Side-chain changes in an antibody Fv directed at a helix-turn-helix regulator

The target is a helix-turn-helix transcriptional regulator from a Candidatus Competibacteraceae bacterium, possibly a single domain of it.

Target sequence: MSDDVGHAIVIRRAILKMTQADLARRVGVTRNYISMIETGERPLTDDLLQKISAALGCKPEELTKWQQVA

Starting Fv, with VH and VL each numbered sequentially: VH: QVQLVQSGAEVKKPGASVKVSCKASGYNFTDGYMVWVRQAPGQGLEWMGDLLVFFDEAFYSENFKGRVTMTRDTSTSTVYMELSSLRSEDTAVYYCARLDPDYGALDHWGQGTLVTVSS VL: DIQMTQSPSSLSASVGDRVTITCQASQDIENELSWYQQKPGKAPKLLIYYASNLADGVPSRFSGSGSGQDYTLTISSLQPEDFATYYCLQSYDHPYTFGQGTKLEIK

The two are predicted to dock like this:
């Protein structure tokens, strides 16, 4: 698994000092749903990726390609 | 103001399917989740699943082993719950309820739909 | 799965009594707990959300408290219209789970 979008979200939230609940509120979903995305328990859809990246102030590819070289 | 109006009572035989509708009004239909909860006669409340309406994304209780499907029709502001392979223990009142994603609370409920499964 | 243990399963009390009902979660649910009242033949009605916030239109005699695993619904002065079954719900993690209910009978 060369791309870990959930891990990228966790890192980006931490830099912005945002909780899961803070991100969830900006996107209009439950904290539980954000948690499932971050752990990989639930796949991230293209539409949700757009809303999450906007809430984090980044481009979608900054999330999907976060760990490509790690 | 917020109203959730469900379809009428149903009588079914074992092995059939039932599809219950829940029509929403008084708010932006695509905001938040629609949740389905059932209550067998004389029993407590059971979460069946929820639908994140905007994204058309459902989360189902494993207790139904894939027998439940939740869908929506944005043109009519209606959510549907279909339960297949009905058994006698599926006799219950089925409720839809709106979930506030900030607090996880079911703040508005439909009136309930009695589904009776009898041979 | 998170189990919700609600107690007591039933109780009788007089008008004017102070009544408490408890829910215990099998793990920390970070206040993602709500309380509902259900009268016979009716849909449940939200009373308390996020452990302690009173829902709109709910009488101030209802209050919620608790944190972590232990949560309490209190009715400070019981009224005749409070005859009902009460449920808690955890919405912290799927599957969402209700307590088994508390039937409150008024003498």
């Amino acid at each position: 698994m060369s791309d870990d979008v959930g891990h990228a979200i966790v890192i980006r939230r931490a830099i912005l000092k945002m909780t899961q609940a803070d991100l969830a509120r900006r996107v209009g979903v439950t904290r539980n749903y954000i948690s499932m995305i971050e752990t990989g328990e639930r796949p991230l859809t293209d539409d949700l990726l757009q809303k999450i990246s906007a809430a984090l102030g980044c481009k979608p590819e900054e999330l999907t390609k976060w760990q490509q070289v790690a | 103001q917020v109203q959730l109006v469900q379809s009428g009572a149903e009588v079914k035989k074992p092995g059939a399917s039932v599809k219950v509708s829940c029509k929403a009004s008084g708010y932006n239909f695509t905001d938040g989740y629609m949740v389905w909860v059932r209550q067998a006669p004389g029993q407590g409340l059971e979460w069946m699943g929820d639908l994140l309406v905007f994204f058309d994304e459902a989360f189902y209780s494993e207790n139904f082993k894939g027998r439940v499907t939740m869908t929506r029709d944005t043109s009519t502001s209606t959510v549907y719950m279909e339960l297949s392979s009905l058994r006698s223990e599926d006799t219950a009142v089925y409720y839809c309820a709106r979930l506030d994603p900030d607090y996880g609370a079911l703040d508005h409920w439909g009136q309930g739909t009695l589904v009776t499964v009898s041979s | 799965d998170i189990q919700m243990t609600q107690s007591p399963s039933s109780l009788s009390a007089s008008v004017g009594d102070r009544v408490t009902i408890t829910c215990q979660a099998s793990q920390d649910i970070e206040n993602e707990l709500s309380w509902y009242q259900q009268k016979p033949g009716k849909a449940p009605k939200l009373l308390i959300y996020y452990a302690s916030n009173l829902a709109d239109g709910v009488p101030s005699r209802f209050s919620g408290s608790g944190s972590g695993q232990d949560y309490t619904l209190t009715i400070s002065s019981l009224q005749p219209e409070d005859f009902a079954t009460y449920y808690c719900l955890q919405s912290y993690d799927h599957p969402y789970t209700f307590g088994q209910g508390t039937k409150l009978e008024i003498k």

All structures and changes in binding described here are computational predictions rather than measurements.

The first step, VH A58->P, is predicted to leave the binder no more or less sticky toward the target. VH A58 hydrogen-bonds to target R42 through its backbone, and proline preserves that bond, which may explain the tolerance. Nearby, VH E57 trades its packing against target Y33 and R42 for a hydrogen bond to target T45, while VH Y33 loses a hydrogen bond to target T30. The parent sequence, meaning the best design so far, stays unchanged.

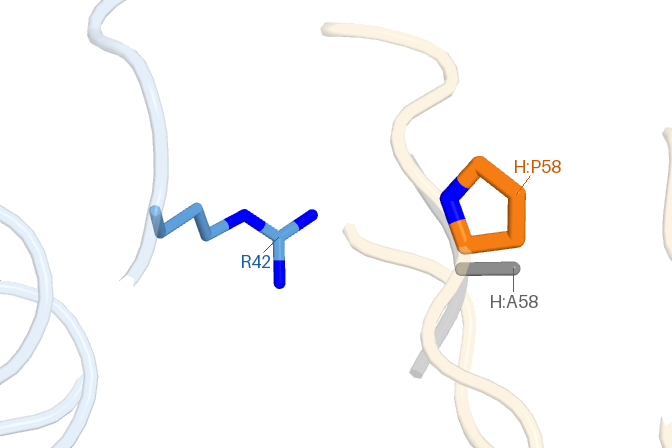
VH A58->P beside target R42, with the old side chain in gray, the new one in orange and the target in blue. Dashes in these pictures mark polar contacts in a single prediction; the text goes by what most predictions agree on, which may be fewer bonds.

The VH F55->L + VH P101->S variant is expected to associate about as readily as the parent sequence. VH F55 rests against target D47, L48 and K51, whereas leucine reaches only D47. VH P101 lies along the target loop of G28, V29 and T30, where serine merely brushes G28 and V29. The backbone bond from VH A58 to target R42 also disappears. These thinner contacts do not explain the unchanged outcome, and neither mutation is kept.

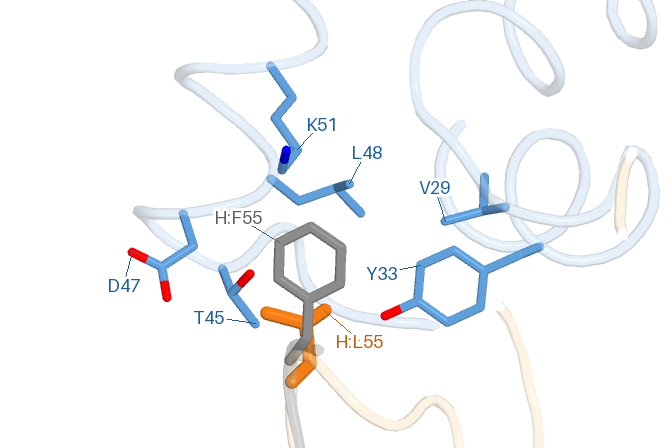
VH F55->L with target V29, Y33, T45, D47, L48 and K51.

Should VH D102->V be made, recognition of the target is predicted to deteriorate. The aspartate forms a salt bridge with R25 on a target helix, and the valine variant cannot be placed reliably on the target. Valine both removes a charge and introduces a branched, hydrophobic group into CDR-H3, and this step alone cannot separate those effects. The aspartate stays.

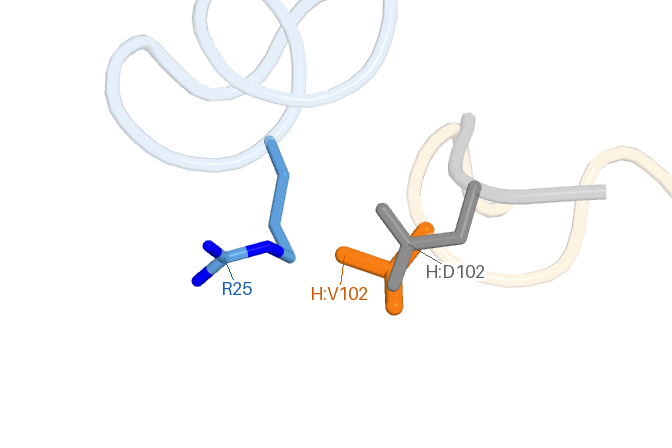
VH D102->V with target R25.

Applied to the same parent sequence, VH D102->A is predicted to be roughly neutral for binding. Alanine makes no lasting target contact, so the bridge to target R25 is gone, as is the hydrogen bond between VL H94 and target N32. The bridge therefore seems dispensable, and the valine penalty more plausibly reflects its shape or its effect on the loop. Alanine is not adopted.

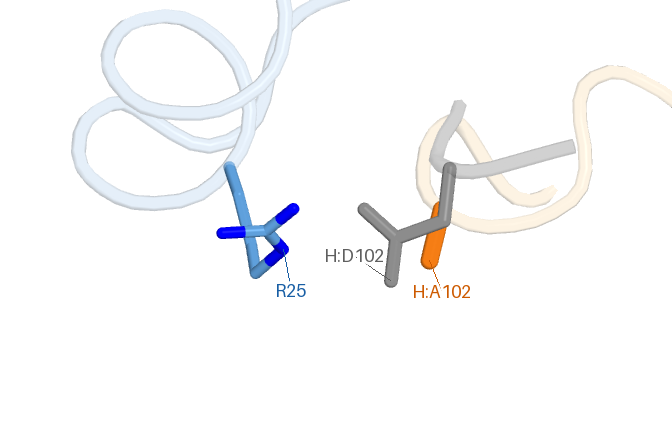
VH D102->A with target R25.

VH Y33->L + VH F55->N renders the modelled binder far less sticky. In the parent sequence, VH Y33 packs against target V29 and T30 and hydrogen-bonds to both the backbone and side chain of T30, while VH F55 covers target D47, L48 and K51. No dependable bound arrangement emerges for the variant, which is discarded. Leucine lacks the tyrosine hydroxyl and asparagine offers little nonpolar surface, so either loss could contribute.

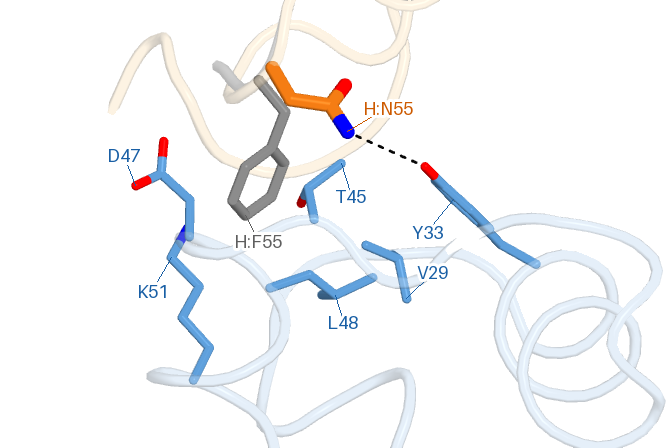
VH F55->N with target V29, Y33, T45, D47, L48 and K51.

With VH F59->Y, the Fv is computed to associate about as readily as before. The phenylalanine contacts target Y33, M36 and R42, of which tyrosine retains only M36. VH E57 again exchanges its packing on target Y33 and R42 for a hydrogen bond to target T45, and VH A58 loses its bond to target R42. The gain may offset the losses, and the parent sequence stands.

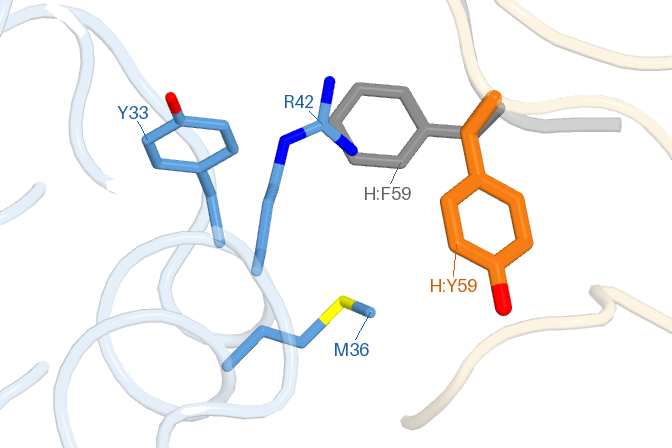
VH F59->Y with target Y33, M36 and R42.

If VH P101->H + VL Y96->T is introduced, predicted recognition deteriorates sharply. The proline fits against target G28, V29 and T30, while VL Y96 only grazes target T30 and N32. The variant's position on the target is too uncertain to assign contacts. Histidine may crowd the target loop, or the smaller threonine may withdraw support from neighbouring binder loops. Both mutations are dropped.

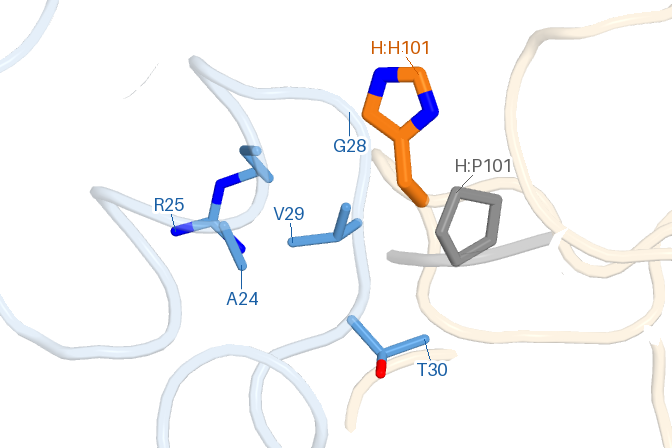
VH P101->H with target A24, R25, G28, V29 and T30.

VH E57->D is predicted to be beneficial for binding. Like glutamate, aspartate hydrogen-bonds to and packs against target Y33 and forms a salt bridge with target R42. It no longer packs against that arginine, and VH F59 loses its packing on target Y33. Since no contact is added, one possible explanation is that the shorter, less flexible side chain holds the same polar partners at a smaller cost in mobility. The mutation enters the parent sequence.

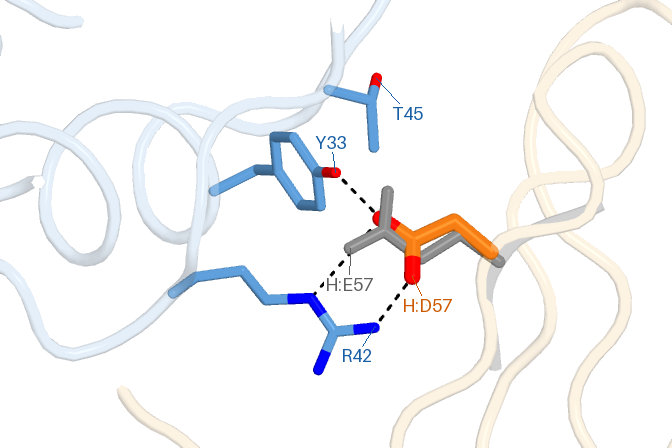
VH E57->D with target Y33, R42 and T45.

VL Y92->L + VL H94->Y is predicted to make this new parent sequence much less sticky. VL Y92 lies against target R31 and binds it through a backbone hydrogen bond, and VL H94 hydrogen-bonds to target N32. The variant yields no trustworthy complex and is set aside. An aromatic face suits arginine in a way leucine cannot reproduce, which could account for the loss, although the paired mutations leave the cause open.

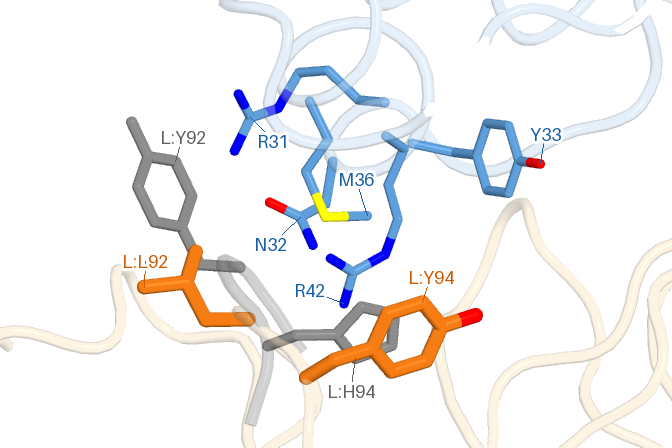
VL Y92->L + VL H94->Y with target R31, N32, Y33, M36 and R42.

The VH F55->Y + VH P101->N variant is expected to associate about as readily as the parent sequence. Tyrosine keeps the packing on target D47 and L48, gives up that on K51, and hydrogen-bonds to D47 and K51. Asparagine retains only target V29 among the proline's packing partners but bonds to the backbone of target G28. Elsewhere, VH D102 settles against target R25 and VH L52 leaves target V29. New hydrogen bonds must repay the cost of displacing water, which may be why they bring no net gain. The pair is not retained.

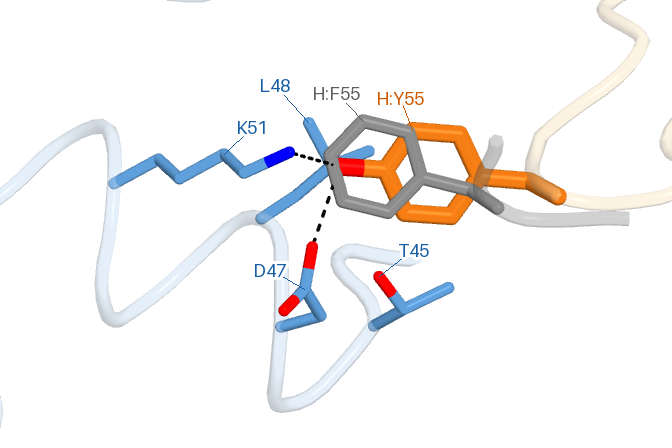
VH F55->Y with target T45, D47, L48 and K51.

Should VH F54->E + VH Y103->I be made, recognition is predicted to improve. VH F54 touches target K51 in the starting design but has no stable contact in the current parent sequence, whereas glutamate forms a salt bridge with that lysine. Neither residue at VH 103 engages the target consistently, and VH F59 loses its packing on target R42. The new charge pair is the most visible explanation, but an indirect effect of isoleucine cannot be excluded. Both mutations are carried forward.

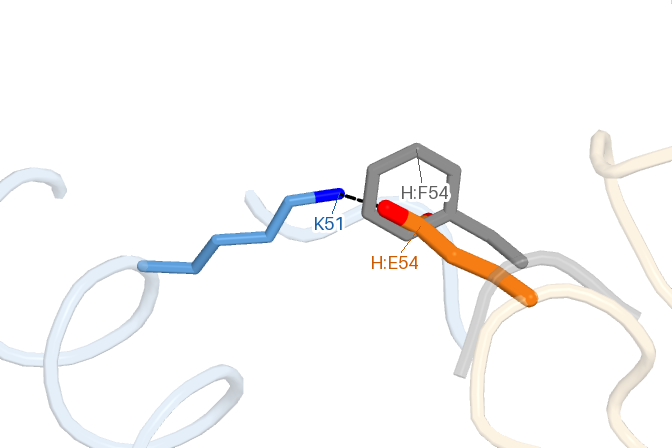
VH F54->E with target K51.

Applied to this binder, VH Y33->R is predicted to be strongly detrimental. The tyrosine packs against target V29 and T30 and hydrogen-bonds to T30, and with arginine no reliable binding mode is found. A flexible, charged chain is probably a poor substitute for a rigid ring that presents a hydroxyl to this uncharged stretch of loop. Made alone, the mutation points directly to the importance of this position, and the tyrosine stays.

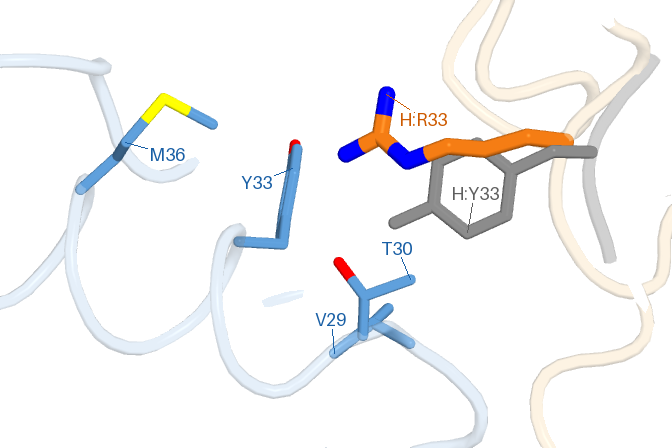
VH Y33->R, laid onto the earlier design's pose, with target V29, T30, Y33 and M36.

VH D57->H + VH F59->V leaves the binder far less sticky in the model. Histidine only skims target Y33 and R42, losing the aspartate's hydrogen bond, packing and salt bridge. VH F59 by now makes glancing contact with target M36 and R42, and valine just reaches the latter. The VH A58 backbone bond to target R42 also goes. A loosened hold on this arginine is a likely cause, though neither mutation is isolated, and the pair is rejected.

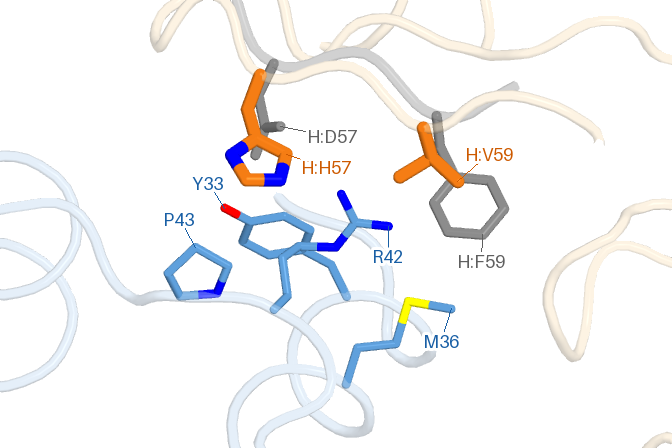
VH D57->H + VH F59->V with target Y33, M36, R42 and P43.

An Fv carrying VH L52->N + VL E32->D is predicted to associate far less readily than the parent sequence. VH L52 sits against target V29 and Y33, and VL E32 forms a salt bridge with target R31. The variant cannot be positioned with confidence. Asparagine may be too polar for the leucine's hydrophobic patch, or aspartate too short to reach the arginine, so the benefit of shortening VH E57 cannot be assumed elsewhere. Neither mutation is kept.

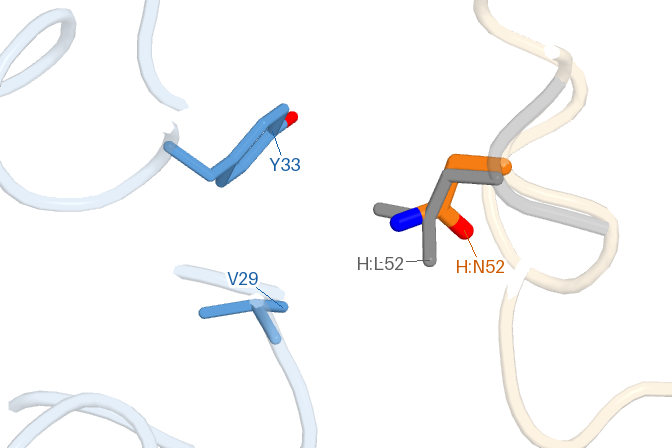
VH L52->N, laid onto the earlier design's pose, with target V29 and Y33.

With VH D57->Y + VH D102->E, recognition is expected to deteriorate greatly. VH D57 engages target Y33 and R42, whereas VH D102 is now only marginally in touch with target R25. No credible complex is obtained for the variant. Replacing a compact acid with a bulky neutral ring seems the more disruptive change, in keeping with the earlier histidine variant, but the glutamate may also contribute. The parent sequence is unchanged.

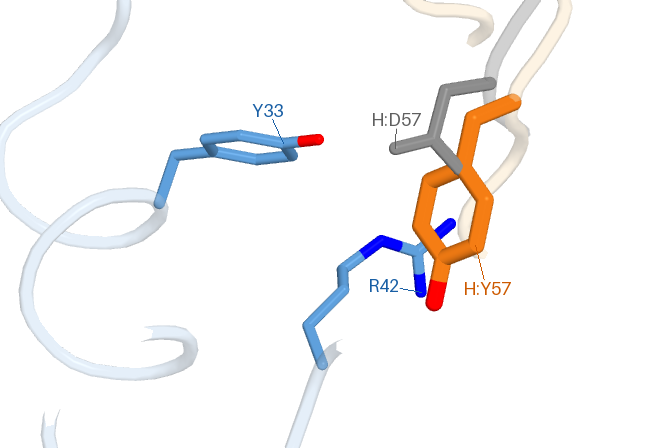
VH D57->Y, laid onto the earlier design's pose, with target Y33 and R42.

VH G104->A + VL H94->Y is predicted to benefit binding. At VL 94, the histidine's hydrogen bond to target N32 gives way to tyrosine packing against target M36, and VH F59 regains its packing on target R42. Neither glycine nor alanine at VH 104 holds a target contact. Aromatic rings pair well with methionine, and alanine may stiffen CDR-H3, so either could help. The result also suggests that VL Y92->L drove the earlier loss involving VL H94->Y, although the backgrounds differ. Both new mutations join the parent sequence.

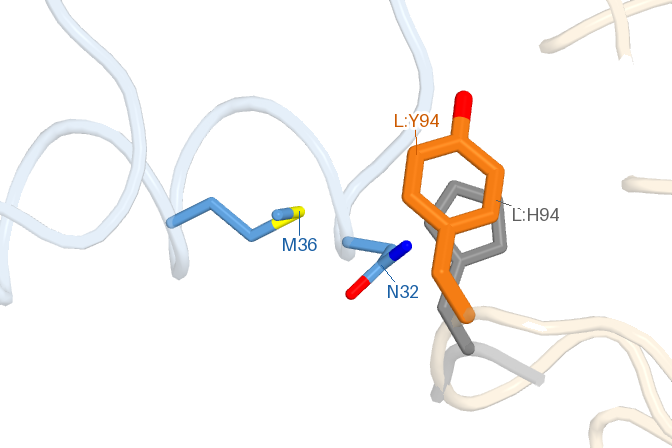
VL H94->Y with target N32 and M36.

VH F59->Y, made in this background, leaves the binder's predicted stickiness about the same. Phenylalanine packs against target R42, and tyrosine adds target M36, but VH A58 again loses its backbone bond to the arginine. As before, the added hydroxyl appears to rearrange contacts without net benefit, and phenylalanine is retained.

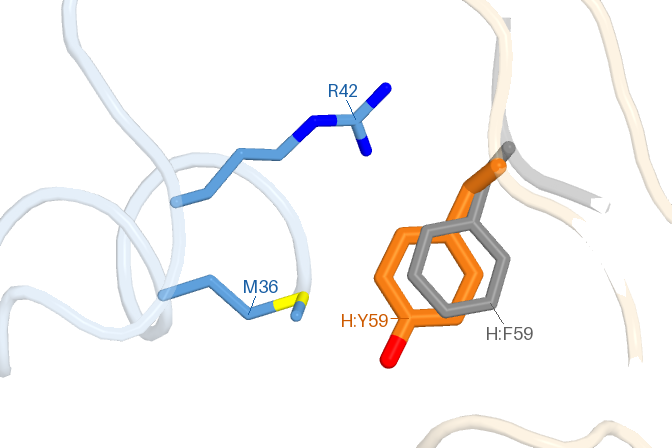
VH F59->Y with target M36 and R42.

The best design overall carries VH F54->E + VH E57->D + VH Y103->I + VH G104->A + VL H94->Y. It is predicted to bind far better than the starting Fv, with moderate confidence in the modelled interface.

Final sequence: VH: QVQLVQSGAEVKKPGASVKVSCKASGYNFTDGYMVWVRQAPGQGLEWMGDLLVEFDDAFYSENFKGRVTMTRDTSTSTVYMELSSLRSEDTAVYYCARLDPDIAALDHWGQGTLVTVSS VL: DIQMTQSPSSLSASVGDRVTITCQASQDIENELSWYQQKPGKAPKLLIYYASNLADGVPSRFSGSGSGQDYTLTISSLQPEDFATYYCLQSYDYPYTFGQGTKLEIK

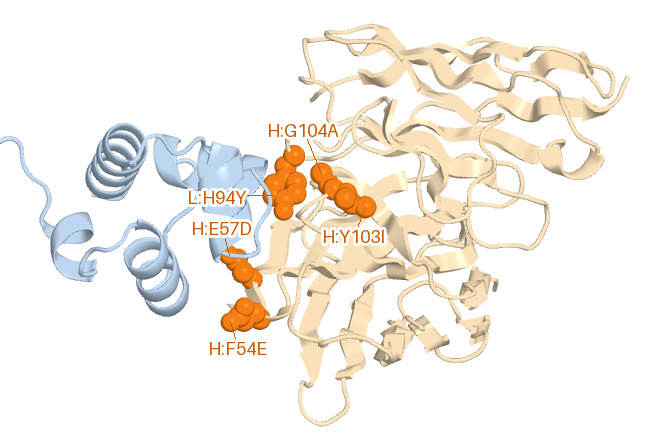
The whole final complex, with the target in pale blue, the binder in pale orange and the side chains that differ from the start as orange spheres.

The predictions favor a binder that covers the target loop from G28 to T30 and sets acidic groups against the surrounding basic residues. The loop is best served by tyrosine at VH 33, supplying both packing and hydrogen bonds, beside a hydrophobic VH L52 against target V29 and Y33. The acids are a short aspartate at VH 57 for target R42 and Y33, glutamate at VH 54 for target K51, and glutamate at VL 32 for target R31, although only the aspartate's advantage is shown in isolation. Aromatic residues complete the surface: VL Y92 meets target R31, VL Y94 meets target M36, and VL Y96 hydrogen-bonds to target N32.

There is predicted latitude at VH 58 for proline, at VH 59 for either phenylalanine or tyrosine, and at VH 102 for alanine, though not valine. In the pairs tried, VH 55 accepts leucine or tyrosine against the target helix bearing D47, and VH 101 accepts serine or asparagine. The predictions argue most strongly against replacing VH Y33 or removing the acid at VH 57. With less certainty, because each comes with another mutation, they also discourage asparagine at VH 52 or VH 55, histidine at VH 101, a shorter acid at VL 32, and loss of the rings at VH 59, VL 92 and VL 96.